Q: The target is ATP synthase subunit delta from Bacillus thuringiensis.

Target sequence: MSNGIVAKRYAVALFKIAKEKHVLEMFEEELRLVQNVYEKNGELHSFLTQPNISKEQKKTFLANVFGSVSESILNTLYILIDNKRIDILSDIANEYVVLANEERNVADATVYSTRLLSEEEKLNIAEAFAKRTGKDAIRVKNVVDEDLLGGIKVRIGNRIYDGSLQGKLARIQRELMKNR

Starting binder: SAVEVLIALVARYLALFRAGGGDLDEVEEAFDRWLEENAEDFAREDGDFMERQRERIRRRRRQ

Computed backbone of the complex, before any changes:
Amino acid sequence: MSNGIVAKRYAVALFKIAKEKHVLEMFEEELRLVQNVYEKNGELHSFLTQPNISKEQKKTFLANVFGSVSESILNTLYILIDNKRIDILSDIANEYVVLANEERNVADATVYSTRLLSEEEKLNIAEAFAKRTGKDAIRVKNVVDEDLLGGIKVRIGNRIYDGSLQGKLARIQRELMKNR
Amino acid sequence: SAVEVLIALVARYLALFRAGGGDLDEVEEAFDRWLEENAEDFAREDGDFMERQRERIRRRRRQ
Repeated sequence: MSNGIVAKRYAVALFKIAKEKHVLEMFEEELRLVQNVYEKNGELHSFLTQPNISKEQKKTFLANVFGSVSESILNTLYILIDNKRIDILSDIANEYVVLANEERNVADATVYSTRLLSEEEKLNIAEAFAKRTGKDAIRVKNVVDEDLLGGIKVRIGNRIYDGSLQGKLARIQRELMKNR
Repeated sequence: SAVEVLIALVARYLALFRAGGGDLDEVEEAFDRWLEENAEDFAREDGDFMERQRERIRRRRRQ
């Protein structure tokens, strides 16, 4: 079974628990936290994947370092250690976020721009794309790409929206002029 | 931030793990002692996170 299919199974199980307990946002925050630490820390990755470190030693480490996360999240980490599948942790977190966003009718957008956007500019983009996509809200993460030819590039899921300077700039300018 | 606190916890736990040759009782005792000694510093960084960690330590000591 592919890692993506297995990761989705774990994410669906956590999502169902989170819905029952009304803790969708809390599980999302905890999964992102664990994911971020795991992805940014090569020593952690090495420790958890070493075959000569026992499952008990790995689980004790997890309990002591990640003791602040919900029992459901910590138990999922234990199962991943038992099954030698810690490598799918990031996929689980990503799949969970997809499920949670669909439940709330929210989308995440990565906005590439040649300069850092202001909070007002991010809000305006979020509002424009919420209307465009039919979502209740768009959560914007701004990434500066100095090599971007003009304007703004917006990625929502697998879709990339017009990133040309002419398209984005003209629309934003037109929107601002209408409010005058 | 909670990420920075956790990275510090990872680094310290793994250093103690190596120093103790993987002895779980030795690592647990040393790590708990280190957390208590640094509790106020971590509370300043992320108070909610550190309160949850302190509670976990208290539960283990009662067991």

A: All structures and binding outcomes here are computed predictions, not measurements.

Q: In the first trial, what does tryptophan in place of the binder's Tyr13 do to the strength of the complex?

A: Nothing notable is predicted. The larger ring on helix 1 keeps tyrosine's contacts with target Phe61, Asn64 and Val65 and adds Thr60. Losses elsewhere, including binder Arg18's salt bridge to target Glu43, may offset that. The starting design remains the incumbent.

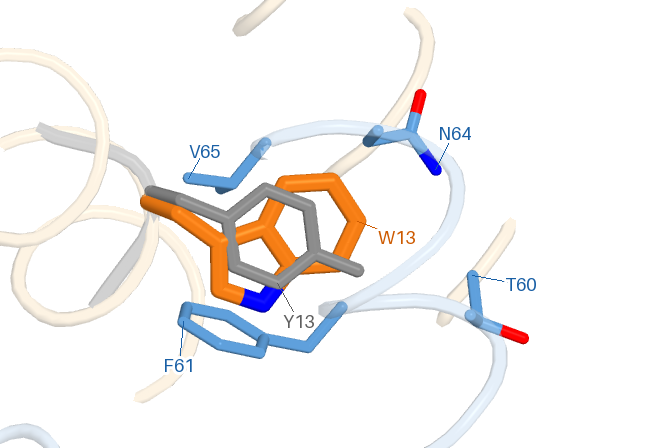
Tryptophan (orange) in place of Tyr13 (gray), with target Thr60, Phe61, Asn64 and Val65 (blue). Dashes in these pictures mark polar contacts in a single prediction; only those that persist from model to model count as bonds in the text.

Q: Rank methionines in place of Ala2 and Gln53 against the incumbent: which binds more strongly?

A: The variant is predicted to, and becomes the incumbent. Binder position 2 still touches target Leu33. On helix 3, position 53 trades a hydrogen bond to target Val65's backbone for packing against the Gly67 and Ser68 loop, while binder Arg56 and Arg59 gain salt bridges to target Glu71. This trial cannot apportion the credit.

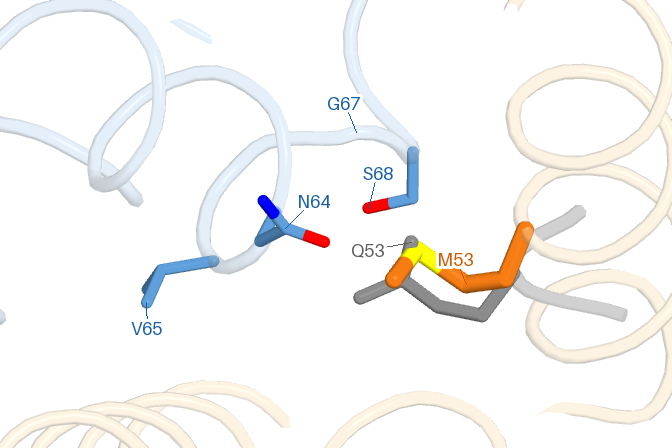
Methionine in place of Gln53, with target Asn64, Val65, Gly67 and Ser68.

Q: Does isoleucine in place of Arg56 hurt or help binding?

A: Neither, by prediction, so the incumbent stays. Isoleucine still meets target Gly67 but gives up arginine's backbone hydrogen bonds and its salt bridge to target Glu71. New helix 1 contacts may compensate.

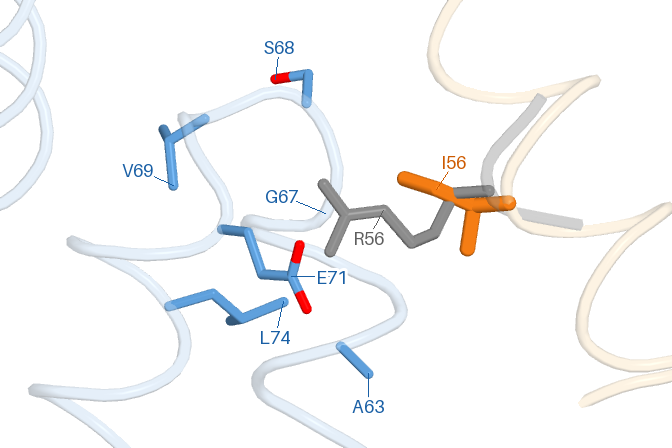
Isoleucine in place of Arg56, with target Gly67, Val69, Glu71 and Leu74.

Q: What's the effect of phenylalanine in place of Gly20 with glutamine in place of Met53?

A: Neutral, as modelled. The phenylalanine finds no lasting hold on the target, and glutamine exchanges loop packing for a hydrogen bond to target Asn64's backbone. Neither replacement is kept.

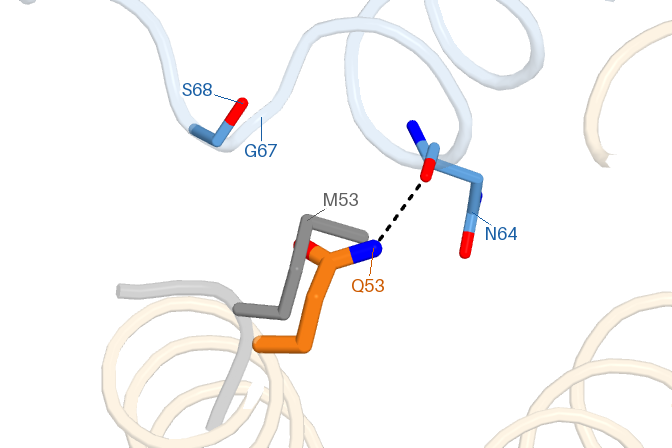
Glutamine in place of Met53, with target Asn64, Gly67 and Ser68.

Q: I only have budget for variants that improve binding. Does leucine in place of Arg52 with tyrosine in place of Arg56 qualify?

A: It doesn't; predicted binding goes down, so both arginines stay. They form salt bridges to target Glu30 and Glu71 and hydrogen bonds to the target loop's backbone. Leucine makes no stable contact, and tyrosine bonds to target Asn64's backbone instead. Releasing the loop at both positions may be too costly.

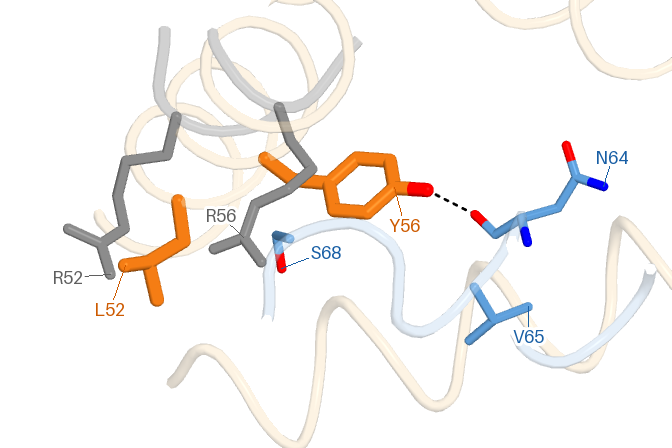
Leucine and tyrosine in place of Arg52 and Arg56, with target Asn64, Val65 and Ser68 and the old binder overlaid on the new pose.

Q: What does tyrosine in place of Arg52 do to the complex's strength?

A: Nothing notable in the prediction, and the incumbent stands. Arginine's links to target Glu30 and Ser68 give way to a hydrogen bond with target Asn64's backbone, suggesting that this arginine alone is replaceable.

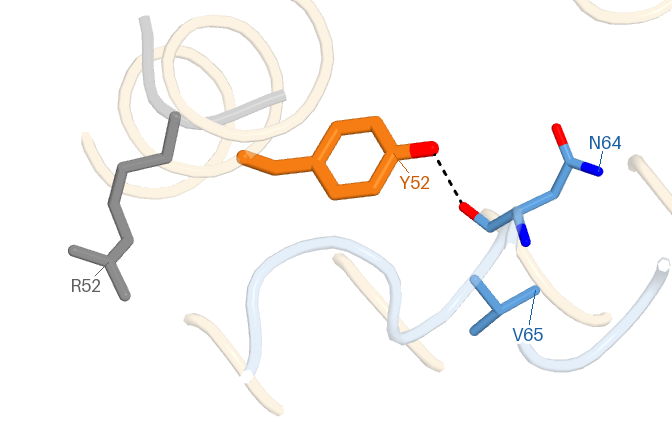
Tyrosine in place of Arg52, with target Asn64 and Val65 and the old binder overlaid on the new pose.

Q: Which binds more strongly, the incumbent or a variant with methionine in place of Ile7?

A: The variant is computed to be stronger and becomes the incumbent. Isoleucine only grazes target Val37, Lys40 and Asn41, whereas methionine settles against them. Its longer, flexible side chain probably spans a gap from helix 1 that branched isoleucine cannot fill.

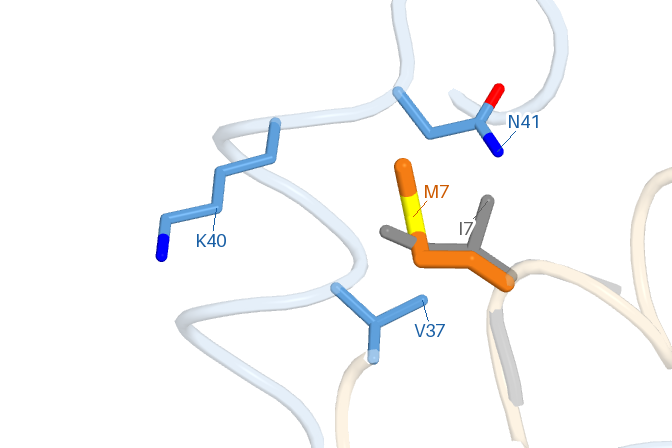
Methionine in place of Ile7, with target Val37, Lys40 and Asn41.

Q: Say whether leucine in place of Phe49 hurts or helps.

A: It hurts predicted binding, so phenylalanine stays. Its ring, on helix 3, rests against target Ser68, which the smaller leucine hardly reaches. Some helix 1 contacts also disappear, so the ring may help seat the whole binder.

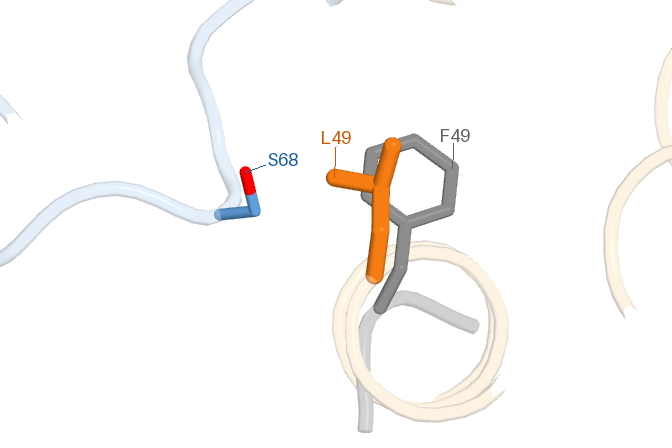
Leucine in place of Phe49, with target Ser68.

Q: What's the effect of asparagine in place of Met2 with threonine in place of Leu24?

A: Negative, by prediction, and both are dropped. Asparagine still touches target Leu33, though a polar amide is probably a poorer partner. On helix 2, threonine retains target Thr60 but loses leucine's reach to Glu56 and Gln57. Either replacement could be responsible.

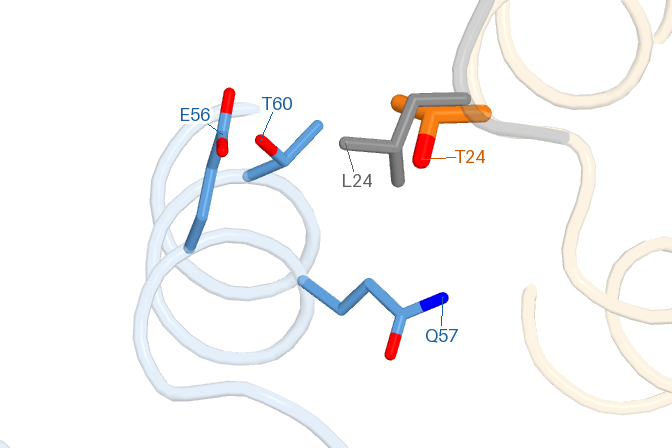
Threonine in place of Leu24, with target Glu56, Gln57 and Thr60.

Q: Does asparagine in place of Met53 qualify for my budget?

A: No; binding is expected to fall, so methionine stays. It lies against target Gly67 and Ser68, while asparagine, perhaps too short and polar, holds no consistent contact. Binder Phe49 and Arg56 also lose packing against that loop.

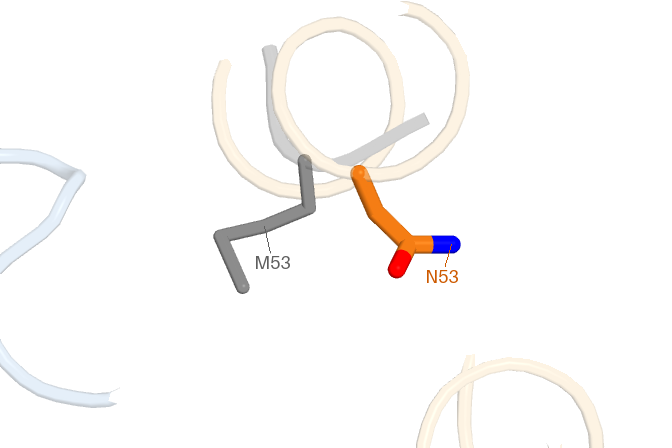
Asparagine in place of Met53, with the old binder overlaid on the new pose and no target residue near enough to draw.

Q: On the present incumbent, what does tryptophan in place of Tyr13 do to the complex?

A: It strengthens the modelled complex, making a new incumbent. Tryptophan keeps target Phe61, Asn64 and Val65, adds Phe47 and Thr60, and forms a hydrogen bond to Asn64. Binder Phe17 also reaches target Ile53. The methionines acquired since the first trial may position the larger ring more favorably.

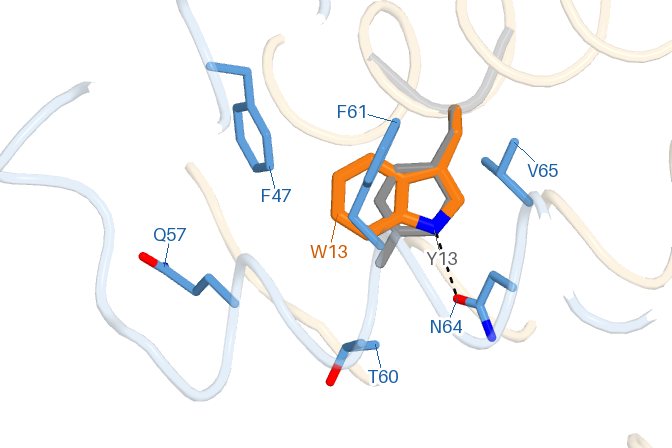
Tryptophan in place of Tyr13, with target Phe47, Thr60, Phe61, Asn64 and Val65.

Q: Rank glutamine in place of Met53, alone, against the incumbent.

A: The incumbent is predicted to bind more strongly and stays. Glutamine again swaps loop packing for a bond to target Asn64's backbone, and binder Arg56 loses target Gly67. Packing seems preferable in this setting, though the contacts don't explain why the earlier pairing with binder Phe20 comes out neutral.

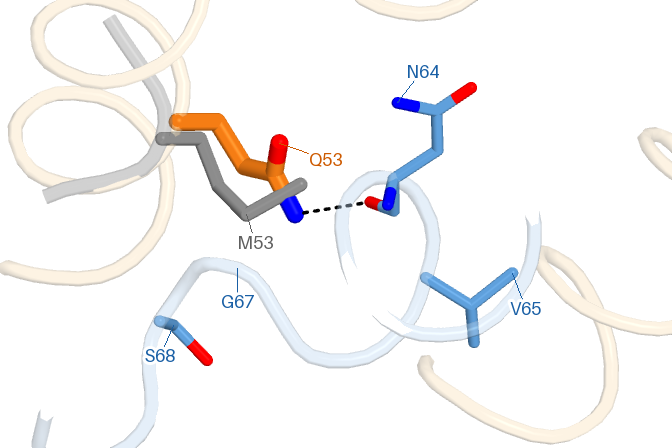
Glutamine in place of Met53, with target Asn64, Val65, Gly67 and Ser68.

Q: Does alanine in place of Met2 with phenylalanine in place of Leu9 hurt or help?

A: It hurts, as computed, and neither is kept. Position 2 still meets target Leu33, and position 9 target Val65. However, binder Trp13 loses target Phe47 and its hydrogen bond to Asn64. Either replacement might shift how helix 1 sits.

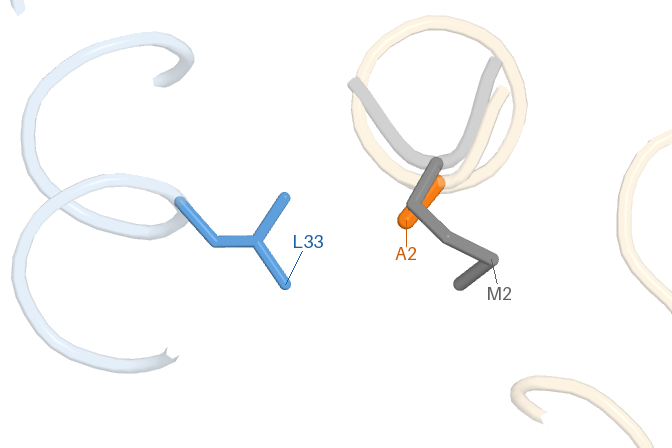
Alanine in place of Met2, with target Leu33.

Q: What's the effect of leucine in place of Phe49 on this incumbent?

A: Negative again in the prediction, so phenylalanine remains. Leucine only brushes target Ser68, and binder Met7 loses target Lys40, consistent with the ring steadying more than its own contact.

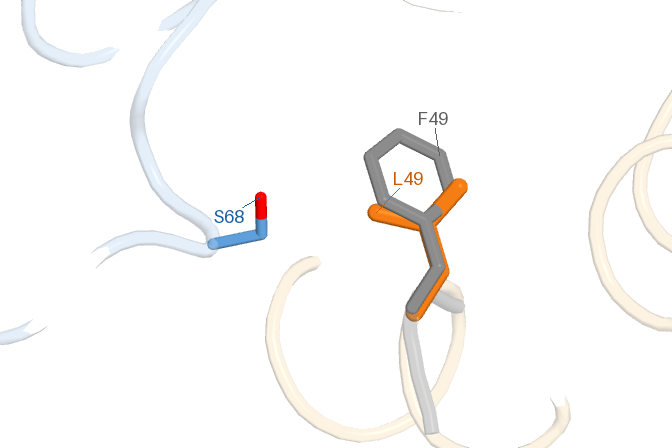
Leucine in place of Phe49, beside target Ser68.

Q: Which design is best overall?

A: The incumbent carrying Met2, Met7, Trp13 and Met53. Its predicted binding is far better than the starting design's, and its interface is modelled with confidence.

Final binder: SMVEVLMALVARWLALFRAGGGDLDEVEEAFDRWLEENAEDFAREDGDFMERMRERIRRRRRQ

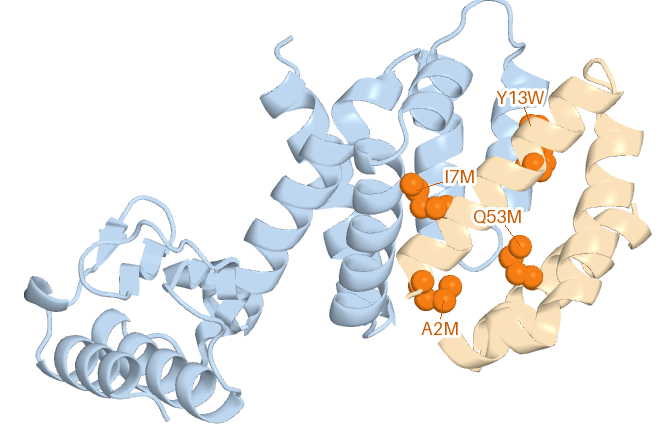
The final complex, with the target pale blue, the binder pale orange and side chains that differ from the start as orange spheres.

Q: What does this target want from a binder?

A: The predictions favor a hydrophobic helix 1 face, with binder Leu6, Val10, Leu14 and Phe17 covering target Leu33, Val37, Leu44, Phe47 and Phe61. That face benefits from long, flexible Met7 and, with the methionines present, bulky Trp13. On helix 3, they favor aromatic Phe49 and nonpolar Met53 against the target loop around Ser68. Binder Met2 and Leu24 are reasonable to retain, though no trial isolates either.

They disfavor shrinking position 49 to leucine, putting a polar amide at 53, or placing leucine at 52 together with tyrosine at 56, although each of those arginines tolerates a different replacement alone.